An antibody Fv against N-acetylglutamate synthase

The surface this antibody covers is made mostly of beta strands, with a few loop residues, and mixes hydrophobic side chains with polar and charged ones. It belongs to N-acetylglutamate synthase from Gammaproteobacteria, and the sequence shown may be a single domain of that protein.

Target sequence: MIDLNNKKFIALQNSENGEVSQQTCFHYFQQGKMIWAEYGGGEIAKGFLIGKWINETHIEFTYQHLNKKLENRFGRCVTLFQYTEQSKLLGIERWQWLDTLEKGESQIIEIE

Starting antibody: VH: QITLKESGPTLVKPTQTLTLTCTFSGFSLKKNGGNVSWIRQPPGKALEWLASILPYNVKSYNPSLKSRLTVTKDTSKNQVVLTMTNMDPVDTATYYCARFKFTYLAYWGQGTLVTVSS VL: DIQMTQSPSSLSTSVGDRVTITCRASQDIYNVLAWYQQKPGKAPKLLIYDADELESGVASRFSGSGSGTDFTFTISSLQPEDVATYFCQQQSGTVITFGQGTKLEIK

Computed backbone of the complex, before any changes:
């Protein structure tokens, strides 16, 4: 239904306990129900995520990245996608760090 | 710390347009965008979702009411505004605004009862 | 639209009893399901999100379970202050749908 392949996103907002910011850019790919992405920028040096579609509008994935302090961070996330009136995708995300179990929320918007 | 308050008329005549305002405290629309829904509940009946507004002016509407609804935001006043046209007595309900935590409505206003009668 | 069918529509039971309320979705919604409590004259209060996660500040006697289409809300030991109407809620895509509610009373 929704095709994330070769789509780029930037972060809109994040909980205070997250590391993704408006300077963070995501580049998504998709094959069938599989999805993956690379991301970086802001407090994030380099990140990767991999997951799958779980229904027509939600993906679930695990992510890992190095932050600018060179700390390894790991988590899981569920993202709900909705189209804007301009036919761009807005992602609404619920994430959790796997080490601390802290939870947070974030949003991403398709660019280009 | 986040609070929401609905304001607007409590009595509306049939065919008139209802305008309701949701005002936020403890949260900035300018800084954080949005994530607000309007929901109504007729007396003794189930909750009915009306509309949502999210960052980047992303809007969604209940399909059965879409032609009658408009949701907008005014970041300078820290407000979200719902407009519903052609009011009818069946639209009598308590109207709530609520803010999302992901997909879920974690912060609710007190609600305002709007009665539609001639 | 995804329909949410809640059962029972009303329930009268005693303090200390276990209470079970169910919601069934007309199609698979994974675990994207919440439960709300609404006392007379008040706004709904979020109790459980993601089907089984307890919202901060909510008493541990409340719990949820399920995934896919069948979901259960439980009060392990009913207290007098739990008299309320309980609703489930889902969002798949852009549309938010609520169950019709279960009115809970004490005998």
């Amino acid at each position: 239904m929704i095709d994330l392949n070769n789509k780029k996103f930037i972060a809109l907002q994040n909980s205070e306990n997250g590391e993704v910011s408006q300077q963070t850019c995501f580049h998504y790919f998709q094959q069938g129900k599989m999805i993956w992405a690379e991301y970086g920028g802001g407090e994030i040096a380099k990140g990767f995520l991999i997951g799958k579609w779980i229904n027509e509008t939600h993906i679930e994935f695990t992510y890992q990245h190095l932050n600018k302090k060179l700390e390894n961070r790991f988590g899981r996330c569920v993202t709900l996608f909705q189209y804007t009136e301009q036919s761009k995708l807005l992602g609404i995300e619920r994430w959790q760090w796997l080490d601390t179990l802290e939870k947070g929320e974030s949003q991403i918007i398709e660019i280009e | 710390q986040i609070t929401l308050k609905e304001s607007g008329p409590t009595l509306v005549k049939p065919t008139q347009t209802l305008t309701l305002t949701c005002t936020f405290s403890g949260f900035s629309l300018k800084k954080n965008g949005g994530n607000v829904s309007w929901i109504r509940q007729p007396p003794g009946k189930a909750l009915e979702w009306l509309a949502s507004i999210l960052p980047y002016n992303v809007k969604s509407y209940n399909p059965s009411l879409k032609s009658r609804l408009t949701v907008t935001k005014d970041t300078s006043k820290n407000q979200v505004v719902l407009t519903m046209t052609n009011m009818d007595p069946v639209d009598t309900a308590t109207y709530y605004c609520a803010r999302f935590k992901f997909t879920y409505l974690a912060y609710w206003g007190q609600g305002t009862l709007v009665t539609v009668s001639s | 639209d995804i329909q949410m069918t809640q059962s029972p529509s009303s329930l009268s039971t005693s303090v200390g009893d276990r209470v079970t309320i169910t919601c069934r979705a007309s199609q698979d919604i994974y675990n994207v399901l919440a439960w709300y409590q609404q006392k007379p004259g008040k706004a709904p209060k979020l109790l459980i999100y993601d089907a089984d996660e307890l919202e901060s500040g909510v008493a541990s006697r409340f719990s949820g379970s399920g995934s896919g289409t069948d979901f259960t809300f439980t009060i392990s030991s009913l207290q007098p202050e739990d008299v309320a109407t309980y609703f489930c809620q889902q969002q798949s895509g852009t549309v938010i749908t609520f169950g019709q509610g279960t009115k809970l009373e004490i005998k």

Every structure and every effect on binding described here is computed, and none is measured. Numbering runs sequentially along each chain, without an antibody numbering scheme. Antibody residues are marked heavy or light. Each mutant is made from the best design so far, called the template, and compared with it.

1. Heavy F102, in CDR-H3, rests against target V78, I92, E93 and R94. Does F to W at heavy position 102 damage the interface? Result: Yes, binding is predicted to suffer, and the template stays. The mutant cannot be placed reliably on the target. One possibility is that the larger ring is hard to accommodate with the surrounding loops as they stand.

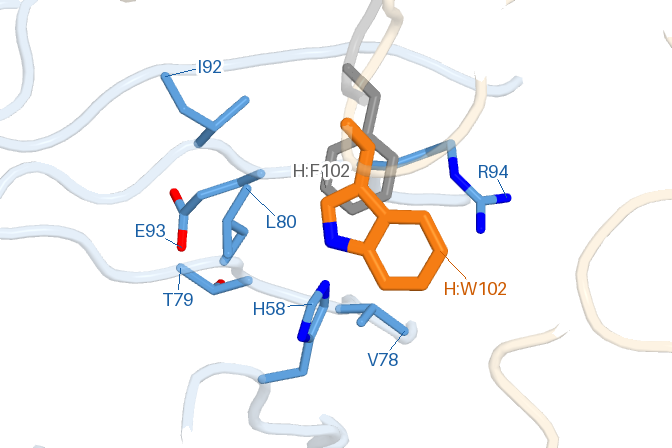
F to W at heavy position 102 near target V78, I92, E93 and R94, with the old side chain gray, the new one orange and the target residues blue. In every panel, a dashed line is a polar contact in that particular model; the text counts only contacts that most of the models share.

2. Light Y30, in CDR-L1, lies against target I54 and E60 and hydrogen-bonds to that glutamate. Is Y to R at light position 30 harmful or helpful? Result: Harmful, according to the prediction, so it is dropped. No dependable binding arrangement emerges. Arginine might seem a natural partner for glutamate, but a nearby opposite charge apparently does not ensure that a long, flexible side chain fits.

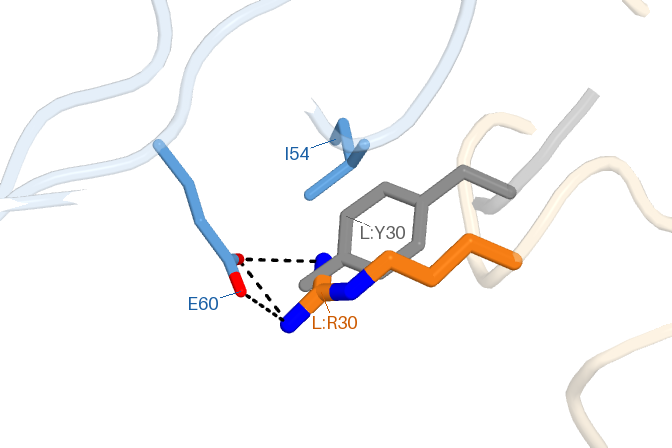
Y to R at light position 30, beside target I54 and E60.

3. Light S92, in CDR-L3, only grazes target T57 and H58. Is S to Y at light position 92 worth making? Result: Probably not; binding is predicted to fall, and serine stays. The mutant's position on the target is uncertain. A lightly used position need not have spare room, and the bulky ring may crowd this one.

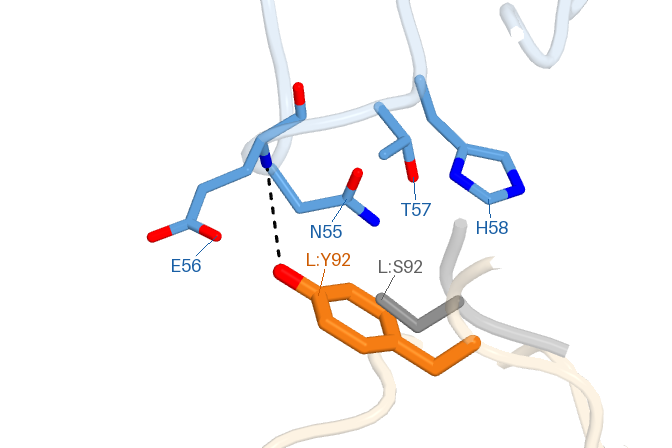
S to Y at light position 92, beside target N55, E56, T57 and H58.

4. Heavy Y56, in CDR-H2, contacts target L12 and I109. Does Y to L at heavy position 56 improve, impair or maintain binding? Result: It is expected to impair binding, and the template is unchanged. Leucine would ordinarily suit such hydrophobic neighbours. Without a trustworthy model of the complex, the contacts do not explain the loss.

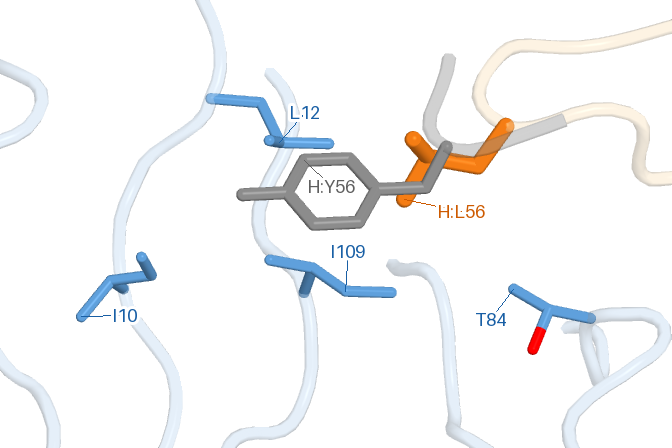
Y to L at heavy position 56, near target L12 and I109.

5. Heavy P55 touches target Q107, heavy Y56 meets target L12 and I109, heavy V58 meets target T84 and L90, and heavy F102 covers target V78, I92, E93 and R94. Taken together, are P to L at heavy position 55, Y to L at heavy 56, V to P at heavy 58 and F to N at heavy 102 affinity-enhancing, affinity-reducing or affinity-neutral? Result: Affinity-reducing, by prediction, and none is kept. The new contacts cannot be determined. Losing aromatic surface or restricting the backbone with proline could each contribute, but the mutations are not separated here.

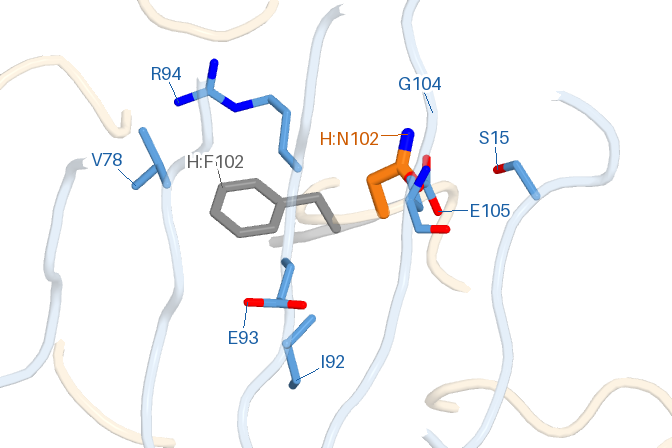
F to N at heavy position 102, with the mutant overlaid on the template's pose, near target V78, I92, E93 and R94.

6. Heavy K31 and light N31 make no lasting contact, while light T94 leans on target Q82. Do K to S at heavy position 31, N to Y at light 31 and T to P at light 94 damage the interface? Result: No, they are predicted to benefit binding, and this mutant becomes the template. Light Y31 lies against target I54 and hydrogen-bonds to target E60, using both its ring and its hydroxyl. Heavy S31 just brushes target Q13, as light P94 does target T57 and Q82. The tyrosine offers a plausible explanation, though the gain belongs to the set.

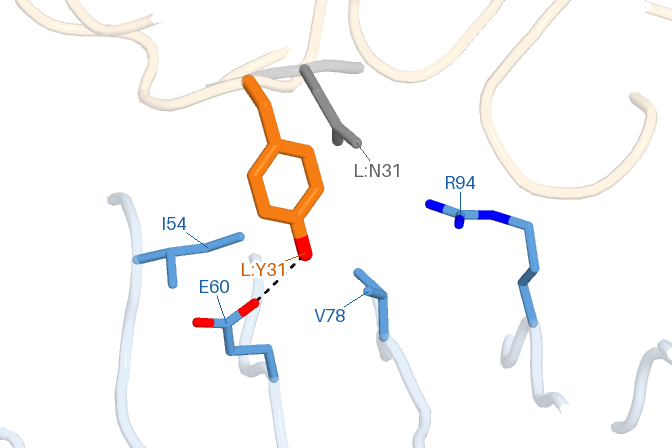
N to Y at light position 31, near target I54 and E60.

7. Heavy G33 and light I29 have no regular target partners. Light Y30 now touches target I54 and hydrogen-bonds to target K52, and light Q91 skims target N55, H58, L80 and Q82. Is the combination of G to T at heavy position 33, I to L at light 29, Y to N at light 30 and Q to K at light 91 harmful or helpful? Result: Helpful, with a large predicted gain, and all are carried forward. The light L29 backbone hydrogen-bonds to target N55, while light N30 touches target I54 and bonds to its backbone. Light K91 lies along target L80 and hydrogen-bonds to target Q82, against which light P94 also settles. Heavy T33 finds no steady partner, heavy P55 leaves target L90, and heavy V58 leaves target Q82 and Y83. A better seated light chain may outweigh those losses, but no single mutation can be credited.

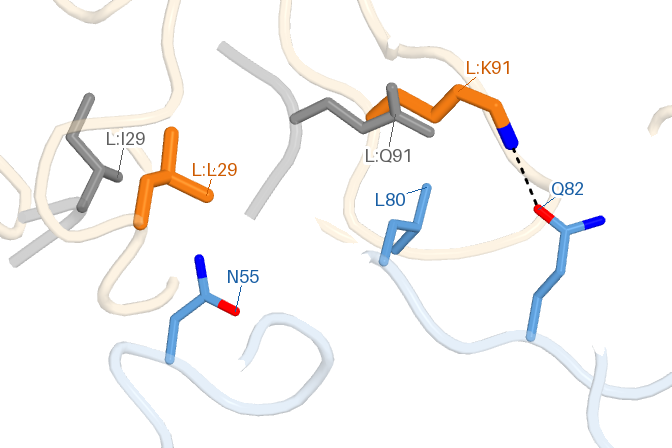
Q to K at light position 91 and I to L at light position 29, with target N55, L80 and Q82.

8. In this template, heavy F102 still sits on target V78, I92, E93 and R94. Is F to W at heavy position 102 worth making here? Result: Probably, yes. A gain in binding is predicted, and tryptophan joins the template. It spans target H58, V78, T79, L80, E93 and R94, and heavy R99 gains a salt bridge to target E105. The same mutation is unfavourable in mutant 1, so the intervening changes presumably let the broader ring fit across these strands.

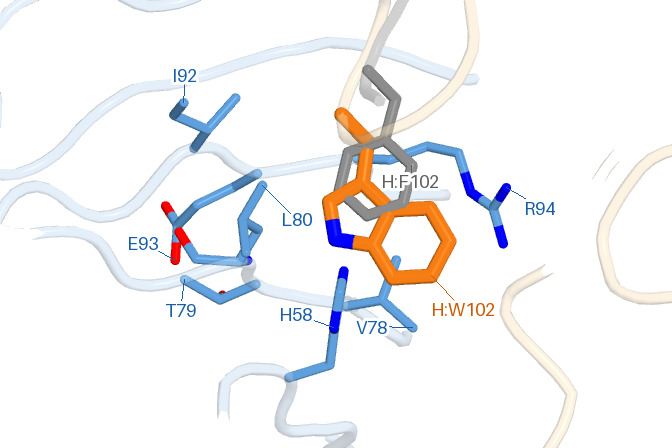
F to W at heavy position 102, among target H58, V78, T79, L80, E93 and R94.

9. Light L29 hydrogen-bonds through its backbone to target N55. Does L to N at light position 29 improve, impair or maintain binding? Result: It is predicted to impair binding severely, so leucine stays. No reliable complex is obtained. Asparagine has the same backbone groups, which suggests that the leucine side chain matters indirectly, perhaps by holding CDR-L1 in shape.

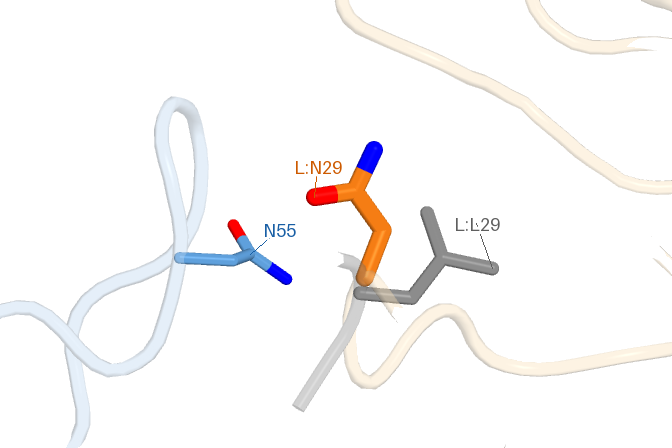
L to N at light position 29, beside target N55.

10. Light G93 has only glancing contact with target T57, L80, F81 and Q82. Is G to N at light position 93 affinity-enhancing, affinity-reducing or affinity-neutral? Result: Strongly affinity-reducing, as computed, and glycine stays. Light N93 meets target E56, and heavy W102 gains packing on target I92 and a hydrogen bond to its backbone. However, heavy Y56 loses its bond to target Q22, and heavy R99 and K101 both let go of target E105. Adding a side chain here may shift the whole antibody.

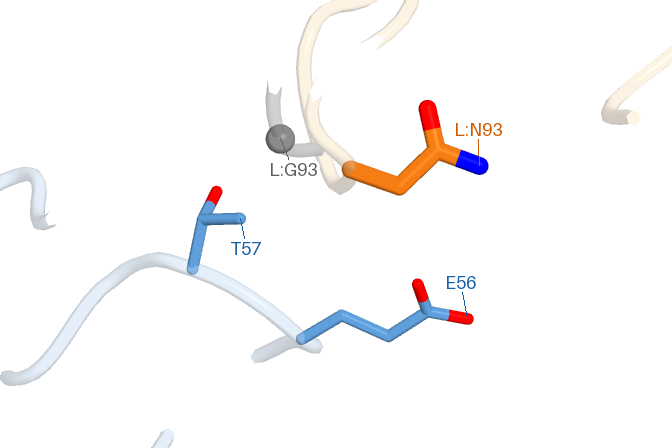
G to N at light position 93, with the template overlaid on the mutant's pose, near target E56 and T57.

11. Heavy W102 covers target H58, V78, T79, L80, E93 and R94. Does W to L at heavy position 102 damage the interface? Result: Yes, predicted binding suffers greatly, and tryptophan is retained. Leucine reaches only target R94. The hydrogen bond from heavy N35 to target Q107 and the salt bridge from heavy R99 to target E105 also disappear. Hydrophobic character alone seems insufficient on a patch this broad.

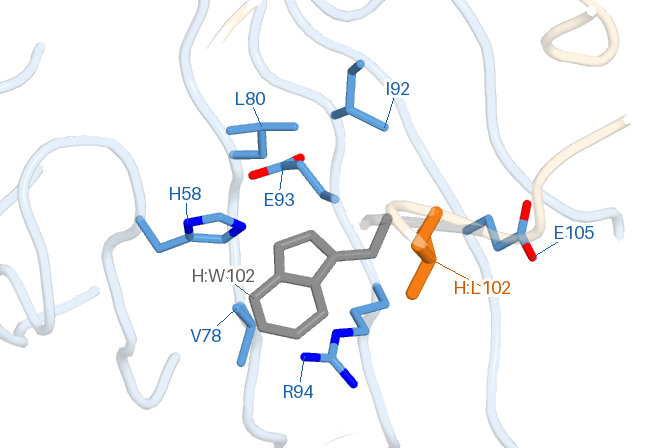
W to L at heavy position 102, among target H58, V78, L80, E93 and R94.

12. Light V32 sits against target H58. Is V to P at light position 32 harmful or helpful? Result: Very harmful, the prediction says, and valine stays. The antibody has no well-defined placement. Proline restricts the backbone and removes its amide hydrogen, so it may distort CDR-L1 despite being close to valine in size.

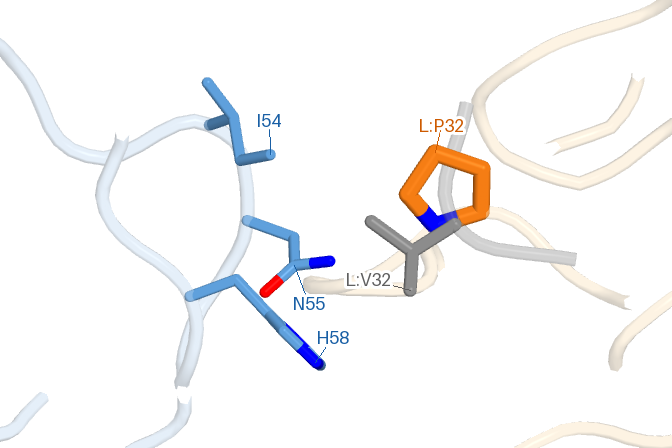
V to P at light position 32, with the mutant overlaid on the template's pose, near target I54, N55 and H58.

13. Heavy T33 brushes target Q13, heavy W102 covers the patch around target V78 and R94, and the light L29 backbone bonds to target N55. Are T to S at heavy position 33, W to I at heavy 102 and L to S at light 29 worth making together? Result: Probably not; binding is predicted to fall sharply, and the template stands. The modelled complex is too uncertain to read. Mutants 9 and 11 cast suspicion on removing the leucine and the tryptophan, though the blame cannot be divided.

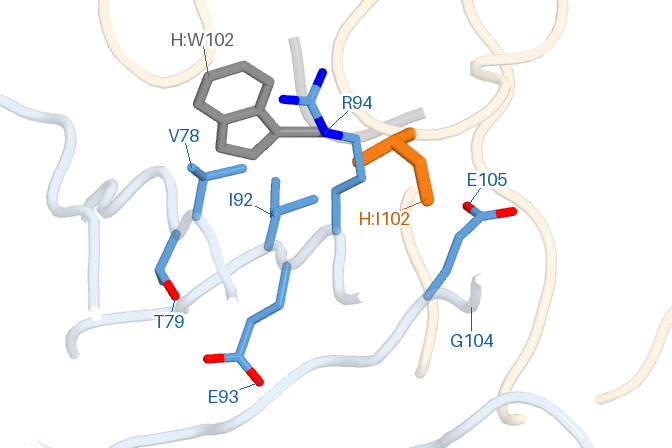
W to I at heavy position 102, with the mutant overlaid on the template's pose, near target V78, I92, E93 and R94.

14. Heavy Y56 touches target L12 and hydrogen-bonds to target Q22, heavy F100 skims target I92 and E105, and light P94 rests on target Q82. Do Y to F at heavy position 56, F to L at heavy 100 and P to E at light 94 improve, impair or maintain binding? Result: They are expected to impair it greatly, and none is kept. Heavy F56 keeps target L12 but lacks the bonding hydroxyl, heavy L100 has no stable contact, and light E94 still meets target Q82. Heavy S60 gains a bond to target Q82, and heavy W102 trades target T79 for I92. The links from heavy N35 to target Q107 and heavy R99 to target E105 vanish. These scattered changes suggest altered loop positions, with no single cause identifiable.

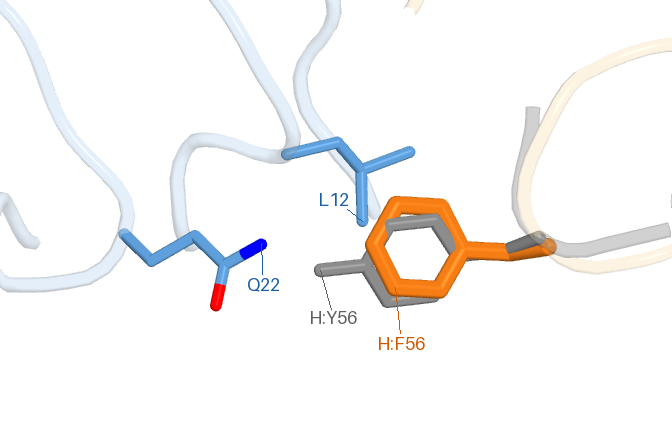
Y to F at heavy position 56, beside target L12 and Q22.

15. Heavy P55 contacts target Q13 and Q107. Is P to A at heavy position 55 affinity-enhancing, affinity-reducing or affinity-neutral? Result: Affinity-enhancing, by prediction, and alanine enters the template. It keeps only target Q13, but heavy W102 now packs against target I92, hydrogen-bonds to that residue's backbone, and bonds through its own backbone to target E105. Heavy L54 gives up target I92, and heavy R99 and K101 give up target E105. A smaller, less constrained residue in CDR-H2 may let CDR-H3 settle more favourably.

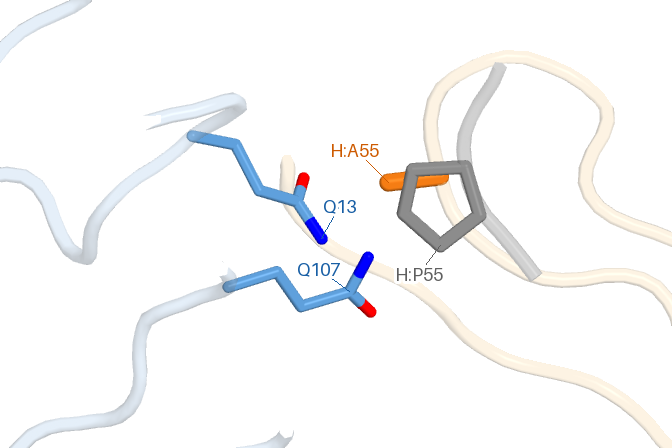
P to A at heavy position 55, beside target Q13 and Q107.

16. Heavy Y56 lies against target L12 and Q22 and hydrogen-bonds to the latter. Does Y to A at heavy position 56 damage the interface? Result: No, binding is predicted to hold about level, and the template keeps tyrosine. Alanine still touches target L12, although contact with target Q22 is gone and heavy T33 no longer packs against target Q13. The ring and its hydrogen bond seem dispensable here. The loss with leucine in mutant 4 may reflect its branched shape or the earlier template.

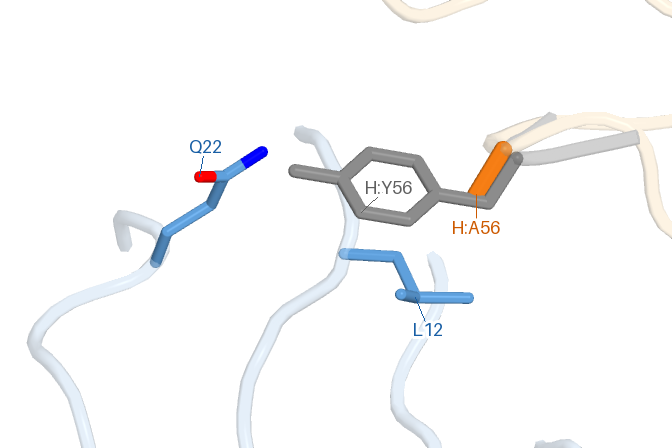
Y to A at heavy position 56, beside target L12 and Q22.

17. Light K91 runs along target L80 and hydrogen-bonds to target Q82. Is K to N at light position 91 harmful or helpful? Result: Harmful, with a large predicted loss, so lysine stays. Asparagine only grazes target T57, H58, L80 and Q82. Heavy W102 gains a hydrogen bond to the target V78 backbone and heavy T103 to target H58, but heavy N35, Y56 and W102 lose theirs to target Q107, Q22 and E105, respectively. Reach probably matters, since lysine offers a long hydrocarbon stem for packing as well as a polar tip.

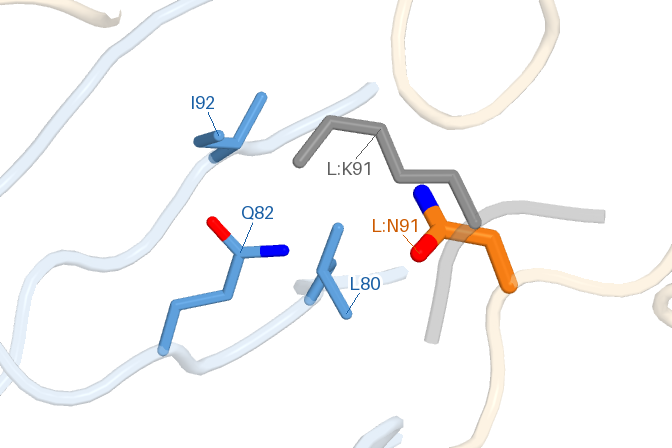
K to N at light position 91, near target L80, Q82 and I92.

18. Light D28 makes faint contact with target I54 and N55. Is D to R at light position 28 worth making? Result: Probably not; a steep fall in binding is predicted, and aspartate stays. Arginine gains a hydrogen bond to the backbone of target I54, so the contacts do not account for the loss.

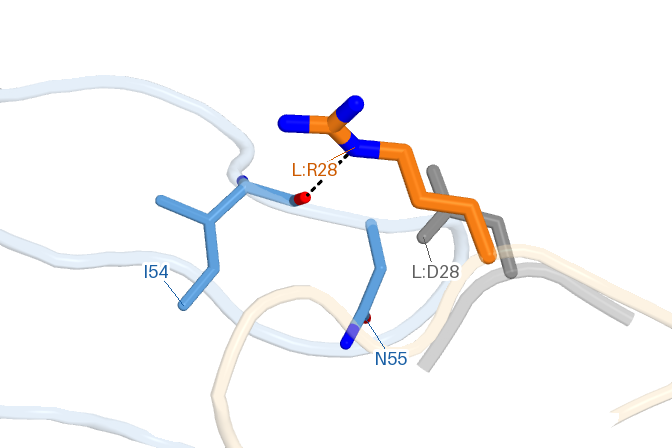
D to R at light position 28, beside target I54 and N55.

The best design is mutant 15, which has a confidently modelled interface and is predicted to bind far better than the start. Its mutations give it heavy S31, T33, A55 and W102, and light L29, N30, Y31, K91 and P94.

Final antibody: VH: QITLKESGPTLVKPTQTLTLTCTFSGFSLKSNTGNVSWIRQPPGKALEWLASILAYNVKSYNPSLKSRLTVTKDTSKNQVVLTMTNMDPVDTATYYCARFKWTYLAYWGQGTLVTVSS VL: DIQMTQSPSSLSTSVGDRVTITCRASQDLNYVLAWYQQKPGKAPKLLIYDADELESGVASRFSGSGSGTDFTFTISSLQPEDVATYFCQQKSGPVITFGQGTKLEIK

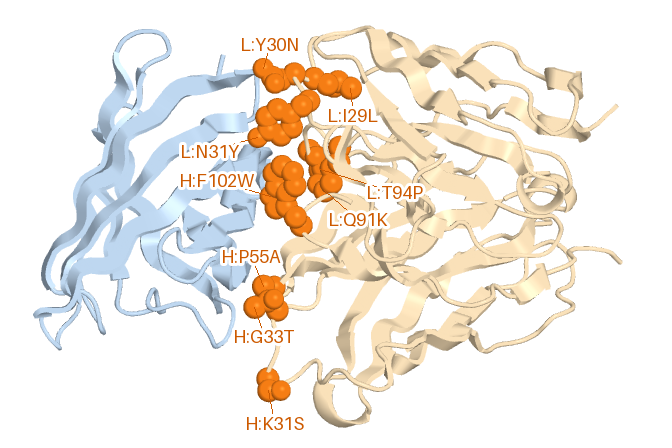
The whole final complex, with the target pale blue, the antibody pale orange and the side chains that differ from the start as orange spheres.

What does this target want from a binder? The predictions favour a broad aromatic side chain at heavy position 102, covering target H58, V78, I92, E93 and R94. Tryptophan is preferred once the mutations of mutants 6 and 7 are present, while phenylalanine does better in the starting antibody. Alanine is favoured over proline at heavy 55, and heavy 56 then accepts either tyrosine or alanine.

In the light chain, the predictions favour hydrophobic L29 and V32 flanking hydrogen-bonding N30 and Y31, facing target I54, N55, H58 and E60, although light N30 and Y31 are tested only in combinations. They also favour a long side chain with a polar tip, lysine, at light 91 to reach target L80 and Q82. Around these, the final model has a hydrogen bond from heavy N35 to target Q107 and salt bridges from light D50 to target R94 and heavy K66 to target E85, none probed by direct mutation.

The predictions argue against a smaller aliphatic residue at heavy 102, a short polar one at light 29 or 91, proline at light 32, added bulk at light 92 or 93, and arginine at light 28 or 30.